# Antibody Fv variants against a Bacillota RNA-binding protein

The target is an RNA-binding protein from Bacillota.

Target sequence: MSEKIKLETEFITLGQLLKDEGVIATGGQAKWFLRENSVLVNGSPEDRRGKKLHLGDVVVVGDQTFEIE

Starting Fv, with the heavy chain (HC) and light chain (LC) each numbered sequentially: VH: QVQLVQSGAEVKKPGSSVKVSCKASGGTLSGYGIHWVRQAPGQGLEWMGGIVPLFSATDYNQRFKGRVTITADESTSTAYMELSSLRSEDTAVYYCARENLNDDNKGGLDYWGQGTLVTVSS VL: DIVMTQTPLSLSVTPGQPASISCRSSQSLLFSDGNNYLHWYLQKPGQSPQLLIYFASNRFSGVPDRFSGSGSGTDFTLKISRVEAEDVGVYYCMQDLDLAYTFGQGTKLEIK

The predicted pose of the binder on its target:
Amino acid sequence: MSEKIKLETEFITLGQLLKDEGVIATGGQAKWFLRENSVLVNGSPEDRRGKKLHLGDVVVVGDQTFEIE
Amino acid sequence: QVQLVQSGAEVKKPGSSVKVSCKASGGTLSGYGIHWVRQAPGQGLEWMGGIVPLFSATDYNQRFKGRVTITADESTSTAYMELSSLRSEDTAVYYCARENLNDDNKGGLDYWGQGTLVTVSS
Amino acid sequence: DIVMTQTPLSLSVTPGQPASISCRSSQSLLFSDGNNYLHWYLQKPGQSPQLLIYFASNRFSGVPDRFSGSGSGTDFTLKISRVEAEDVGVYYCMQDLDLAYTFGQGTKLEIK
């Protein structure tokens, strides 16, 4: 089951998503988390906390799936 | 209040290795990064790499890749930096420094060890 | 790597006068969380570096208010409103927006 993430701006960053969804506790943790943990954006590995996520993007973190809407 | 206490000065021959320790007293490594920064005589600061035990994450300055290994032992709150294949150009003071990753309102390398002089001479 | 460029590399100041040090980065250090990932350190003679300013403008605990930081994006400034003898040393800017972390070349401050 995926979680639906409502976009209130043009985009959110991957780091902000990870923090908002409780995967990490702080924004500073995002760059280190992404170093060692596989995150997929639309099926492709992503390791940049600044990656912009727009409407329709799908993010997979471990066994969780987030759909940007 | 945390203090970072480093191991003592070392004199090494070219081609050997050195391992410097950095113990965090009065605190924990949980949620922090430990970084290694060196300073050759009369020179500026150069980041070598760092470790964040929470994520089992390490990263290294590309200049040192292959020669630097950074590890941590959370049970003793101690980080280690090992530099191999030493050259005379590696003569420097080696500092450890702490990055606070537990608080979004904090930044930078907030506490530094006293430094460890490593002299490489033939 | 993000290149950090400091100017001047050396500065000689009469006690009680202001000082200003510039740091420029090759890429914007402003992140979407609103922070500039730019920090200032002072290394006094014979000592380890110490944090002065984090996130461009926040004074670290115990740092006198004569030190201030400003700037955003790629251009940053450290100011000392009235230089004192204890302020001598080398000042470094550093970015930690991305790995690898990088420092400026340093600015040596002397009293004349």

All structures described here are computed, so every effect on binding is a prediction rather than a measurement.

## HC F55Y

HC F55Y is predicted to destabilize the complex relative to the starting design, which serves as the initial reference. HC Phe55, in CDR-H2, lies against target Gln29, Trp32 and Phe33. Tyrosine keeps the ring but adds a hydroxyl, which may be costly to bury against this partly aromatic surface. The variant cannot be placed reliably on the target, so that explanation is an inference from the phenylalanine contacts. HC Phe55 is retained.

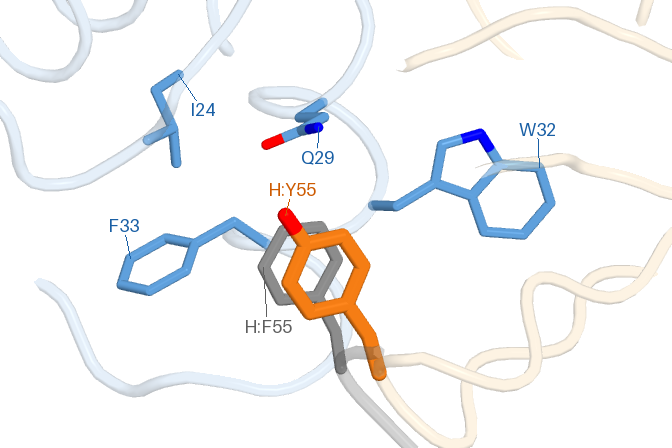
HC F55Y, with the old side chain in gray, the new one in orange, and target Ile24, Gln29, Trp32 and Phe33 in blue. These views use one predicted model apiece and draw its polar contacts as dashes; the text goes by what most predictions agree on, which may be fewer bonds.

## HC A57H

With HC A57H, the modelled interaction gets weaker. The methyl group of HC Ala57, also in CDR-H2, touches target Trp32 and Glu36. Histidine could in principle hydrogen bond to a glutamate, but its ring needs far more room than a methyl group. Crowding is a plausible cause, although the variant's bound geometry is uncertain. The reference is unchanged.

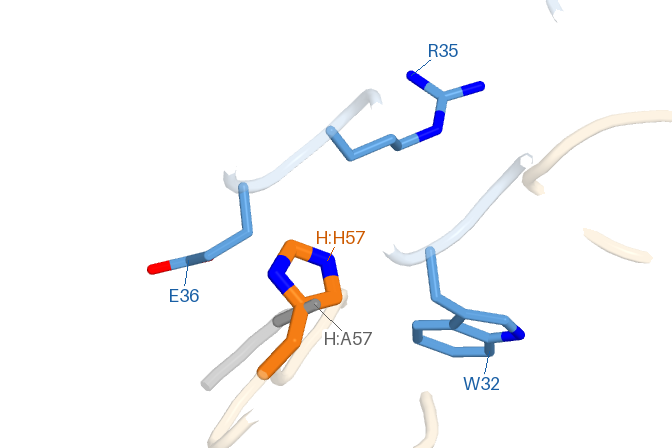
HC A57H beside target Trp32, Arg35 and Glu36.

## HC L101H

The HC L101H variant is expected to be a weaker binder than the reference. HC Leu101, in CDR-H3, has two roles: its backbone hydrogen bonds to target Thr26 and Gln29, and the residue fits against target Gly28 and Trp32. A flat, polar imidazole may match this surface less well than a branched hydrocarbon. No dependable contacts can be assigned to the histidine, and the edit is dropped.

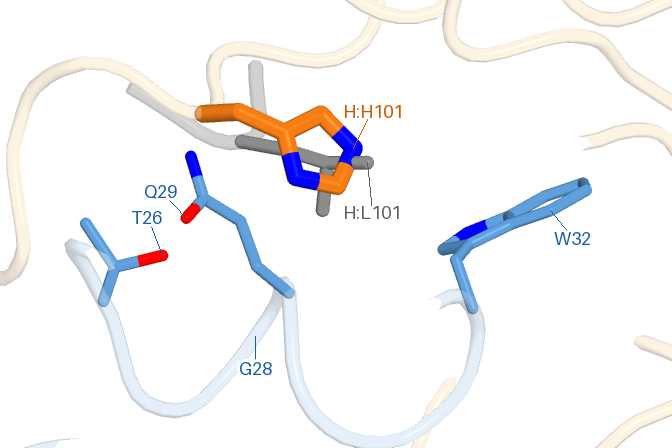
HC L101H with target Thr26, Gly28, Gln29 and Trp32.

## HC L101T

HC L101T, at the same position, is also predicted to be damaging. Threonine is shorter and more polar than leucine and would probably cover less of target Gly28 and Trp32, though its placement is unresolved. Together with the histidine variant, this suggests that the site prefers the shape and nonpolar character of leucine, which stays in the reference.

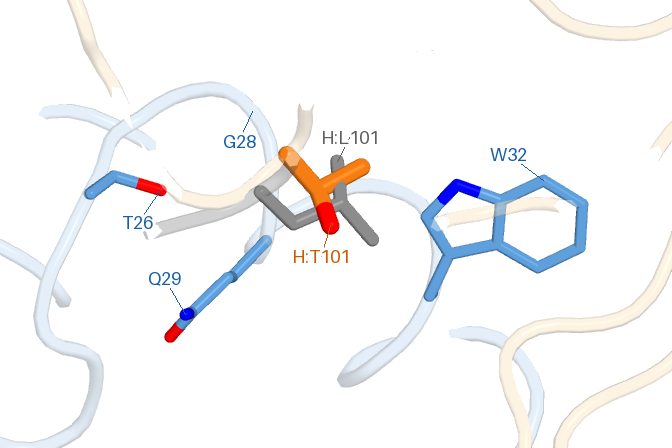
HC L101T among target Thr26, Gly28, Gln29 and Trp32.

## HC A57L

The modelled interaction weakens with HC A57L. Leucine offers target Trp32 more nonpolar surface than alanine does, but no trustworthy bound arrangement emerges for it. Since both a polar and a nonpolar replacement fare worse, size is the likelier problem in the space beside target Trp32 and Glu36. HC Ala57 is kept.

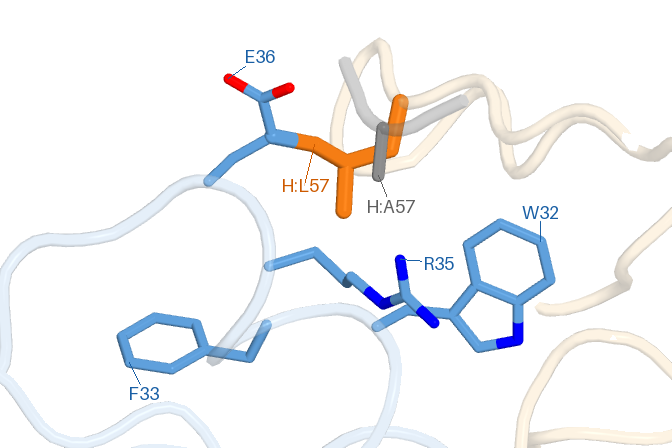
HC A57L near target Trp32, Phe33, Arg35 and Glu36.

## HC V52K

HC V52K is predicted to be damaging. HC Val52, in CDR-H2, presents a compact hydrophobic surface to target Trp32. Lysine is long, flexible and charged, and confining it beside the indole ring could carry steric and desolvation costs. Where the lysine would sit is unclear, so these possibilities cannot be separated. The edit is not carried forward.

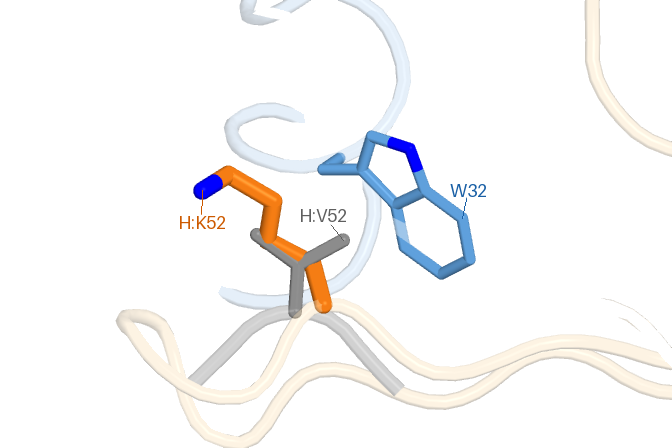
HC V52K next to target Trp32.

## HC H35Y

The CDR-H1 edit HC H35Y is expected to give a weaker binder. HC His35 is another of the residues surrounding target Trp32. Tyrosine is aromatic too, but it reaches farther and may leave the tryptophan too little room. The variant's structure is too uncertain to confirm this, and the starting design remains the reference.

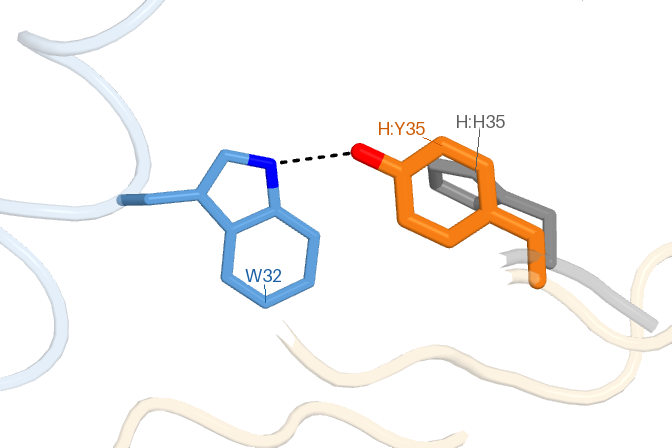
HC H35Y alongside target Trp32.

## LC L97Y

LC L97Y is predicted to stabilize the complex. In CDR-L3, LC Leu97 only grazes target Lys31 and Arg49, whereas LC Tyr97 hydrogen bonds to target Arg49 through its own backbone.

Neighboring contacts change as well. LC Tyr37 gains hydrogen bonds to target Arg49 and the backbone of target Gly28, and LC Phe31 exchanges contact with target Gly50 for contact with Gly15. LC Tyr101 loses its hydrogen bond to target Lys31. Because the new bond at LC position 97 does not use the phenol group, the benefit may come from a resettling of the light-chain loops around target Arg49. This variant becomes the reference.

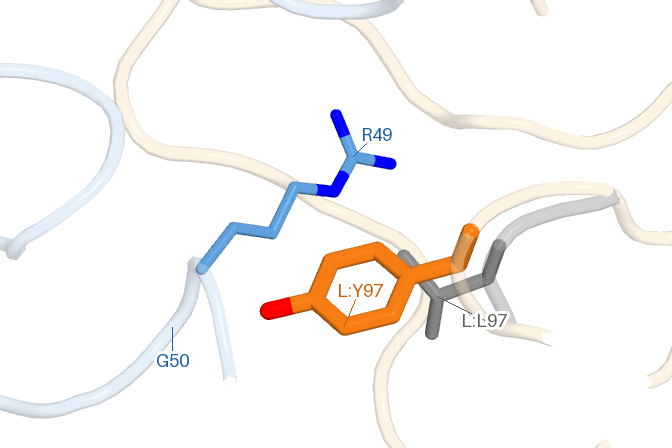
LC L97Y with target Arg49 and Gly50.

## LC Y37W

When LC Y37W is added, the modelled interaction gets stronger. LC Tyr37, in CDR-L1, rests against target Gly28 and Arg49 and hydrogen bonds to both. Tryptophan keeps the packing but gives up those bonds. Additional contacts form between LC Phe31 and target Thr13, LC Asp98 and target Arg48, and LC Leu99 and target Lys31.

A broad indole ring suits both the exposed backbone at a glycine and the flat guanidinium group of an arginine. Improved packing, here and nearby, therefore appears to outweigh the lost hydrogen bonds. The reference now carries LC Y37W/L97Y.

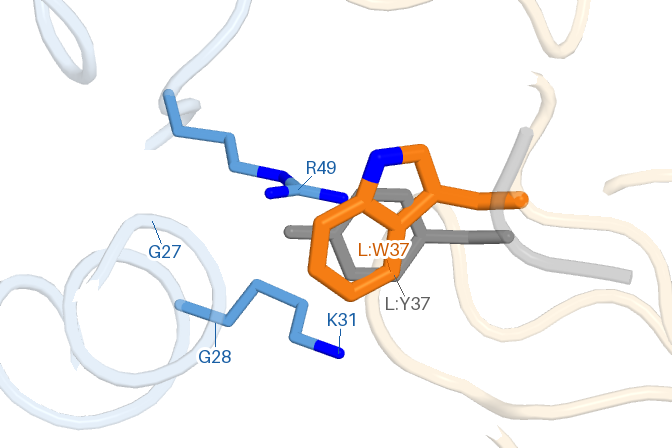
LC Y37W beside target Gly27, Gly28, Lys31 and Arg49.

## LC S32D

LC S32D is predicted to be tolerated, with no clear gain or loss. LC Ser32, in CDR-L1, touches and hydrogen bonds to target Thr13. Aspartate preserves these contacts, adds a hydrogen bond to the backbone of the same threonine, and reaches target Gln16. The cost of partly desolvating a carboxylate may cancel the value of the extra contacts. The reference keeps serine.

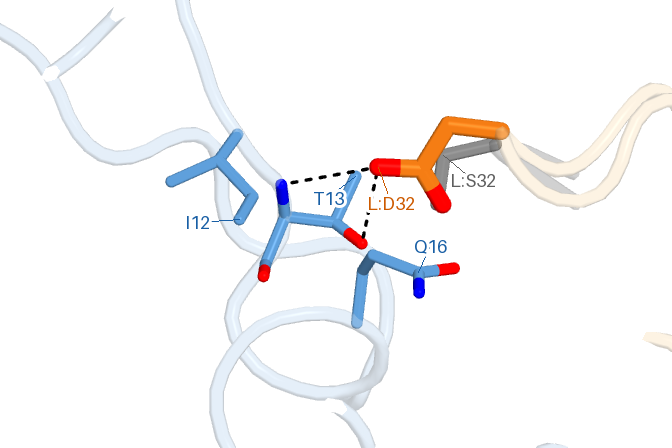
LC S32D near target Ile12, Thr13 and Gln16.

## HC T58K

HC T58K leaves the modelled interaction essentially unchanged. Although its CDR-H2 neighbors engage the target, HC Thr58 makes only marginal contact with target Trp32 and Glu36, and the same holds for lysine. No salt bridge forms with the glutamate, which suggests that merely placing an opposite charge nearby is insufficient. The edit is not adopted.

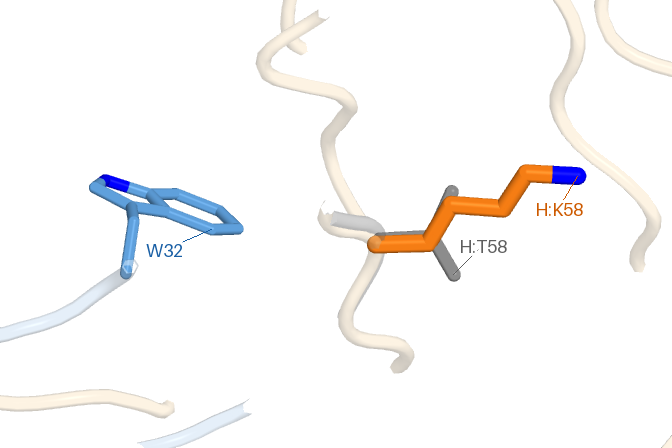
HC T58K shown with target Trp32.

## LC F31L

The LC F31L variant is expected to be a much weaker binder than the reference. LC Phe31, in CDR-L1, spans target Thr13, Gly15 and Arg49, whereas leucine reaches only Arg49. In addition, LC Ser32 no longer packs against target Thr13, and LC Asp98 loses both its packing and its salt bridge with target Arg48. The phenyl ring seems to bridge separate parts of the target while helping to position neighboring binder residues, a role that hydrophobicity alone may not fill. LC Phe31 is retained.

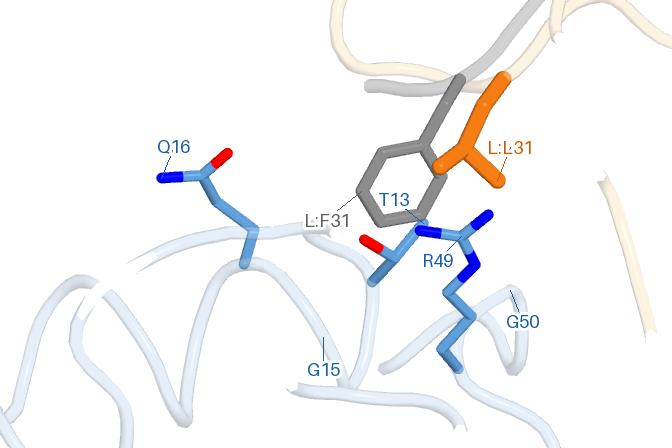
LC F31L with target Thr13, Gly15, Gln16, Arg49 and Gly50.

## HC S56T

Predicted binding is about the same with HC S56T. HC Ser56 lies in CDR-H2 at the margin of the interface, where it scarcely meets target Glu36. Threonine is just as peripheral, so its extra methyl group probably has little to engage or disturb. The reference stays as it is.

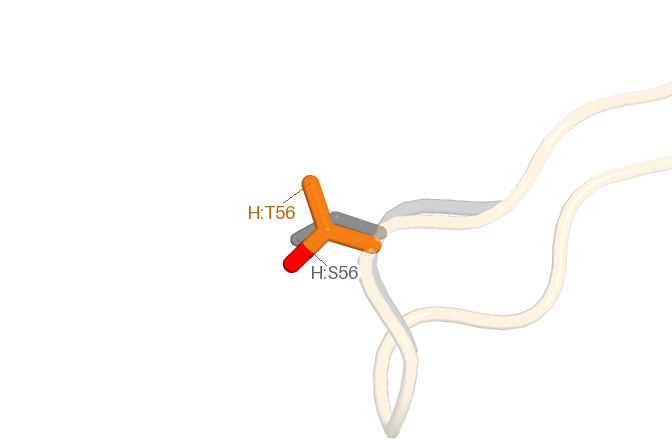
HC S56T, with no target residue close enough to be drawn.

## LC S32T

LC S32T is predicted to be tolerated but brings no advantage. Threonine reproduces both the hydrogen bond and the packing that serine makes with target Thr13. Serine, aspartate and threonine thus perform similarly, consistent with a site that accepts several small polar side chains. LC Ser32 is again kept.

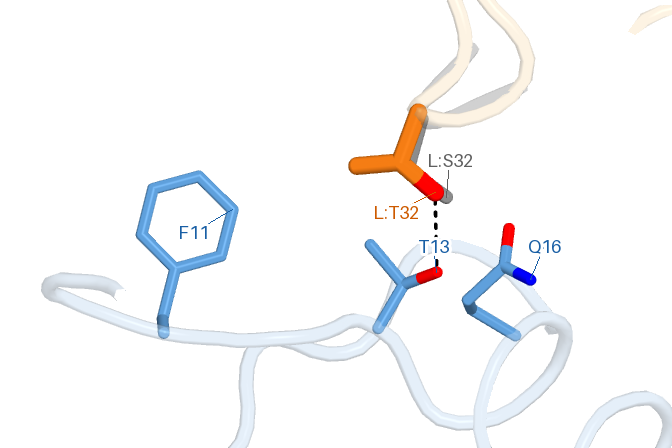
LC S32T beside target Phe11, Thr13 and Gln16.

## HC D59T

HC D59T is predicted to destabilize the complex severely. HC Asp59, in CDR-H2, contacts target Trp32 and Arg35 and forms a salt bridge with the arginine. Threonine still touches both residues but, being neutral, cannot keep the salt bridge.

Contacts also disappear in the other chain: LC Phe31 separates from target Gly15, and LC Asp98 loses its packing and salt bridge with target Arg48. The missing charge is the likely origin of the penalty, perhaps amplified by a shift in how the Fv sits on the target. The edit is discarded.

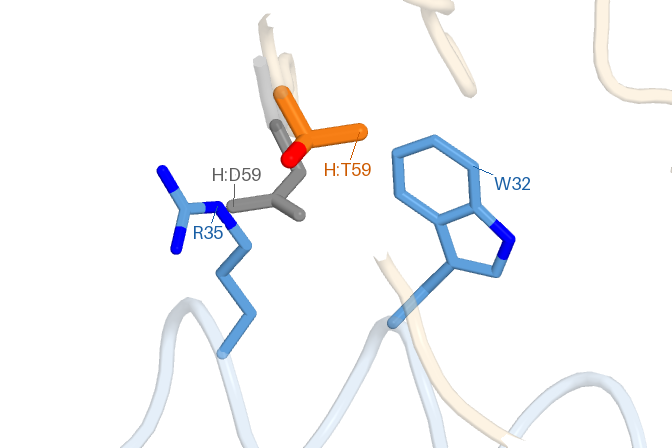
HC D59T next to target Trp32 and Arg35.

## Resulting design

The best design overall is LC Y37W/L97Y, with the heavy chain unchanged. It is expected to be a much stronger binder than the starting Fv, although confidence in its modelled interface is only moderate.

Final sequence: VH: QVQLVQSGAEVKKPGSSVKVSCKASGGTLSGYGIHWVRQAPGQGLEWMGGIVPLFSATDYNQRFKGRVTITADESTSTAYMELSSLRSEDTAVYYCARENLNDDNKGGLDYWGQGTLVTVSS VL: DIVMTQTPLSLSVTPGQPASISCRSSQSLLFSDGNNWLHWYLQKPGQSPQLLIYFASNRFSGVPDRFSGSGSGTDFTLKISRVEAEDVGVYYCMQDYDLAYTFGQGTKLEIK

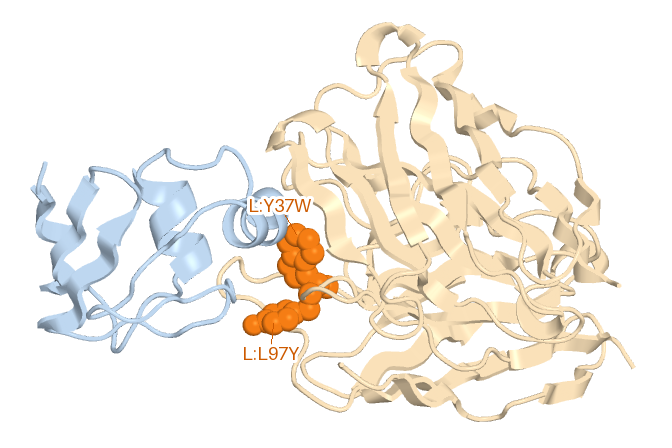
The whole final complex, with the target in pale blue, the binder in pale orange, and the side chains changed by LC Y37W/L97Y as orange spheres.

## What the predictions favor

Around target Trp32, the predictions favor a close-fitting enclosure of HC His35, Val52, Phe55, Ala57 and Leu101. Among the residues tried, the heavy chain does best with a compact ring at position 35, aliphatic side chains at 52 and 101, a nonpolar aromatic at 55 and a very small residue at 57.

Acidic binder residues meet the target's positive charges: HC Asp59 pairs with target Arg35, HC Glu99 with Lys31, HC Asp104 with Lys19, and LC Asp98 with Arg48. Only the first pair is probed by an edit, and there the carboxylate is strongly preferred.

Around target Arg49, the predictions favor aromatic residues at LC positions 31, 37 and 97, namely phenylalanine, tryptophan and tyrosine. LC position 32 accepts different small polar residues, and the edits at peripheral HC positions 56 and 58 make little difference.

The changes to avoid, according to these predictions, are adding bulk or polarity to the enclosure around target Trp32, removing the charge at HC position 59, and giving up the aromatic ring at LC position 31.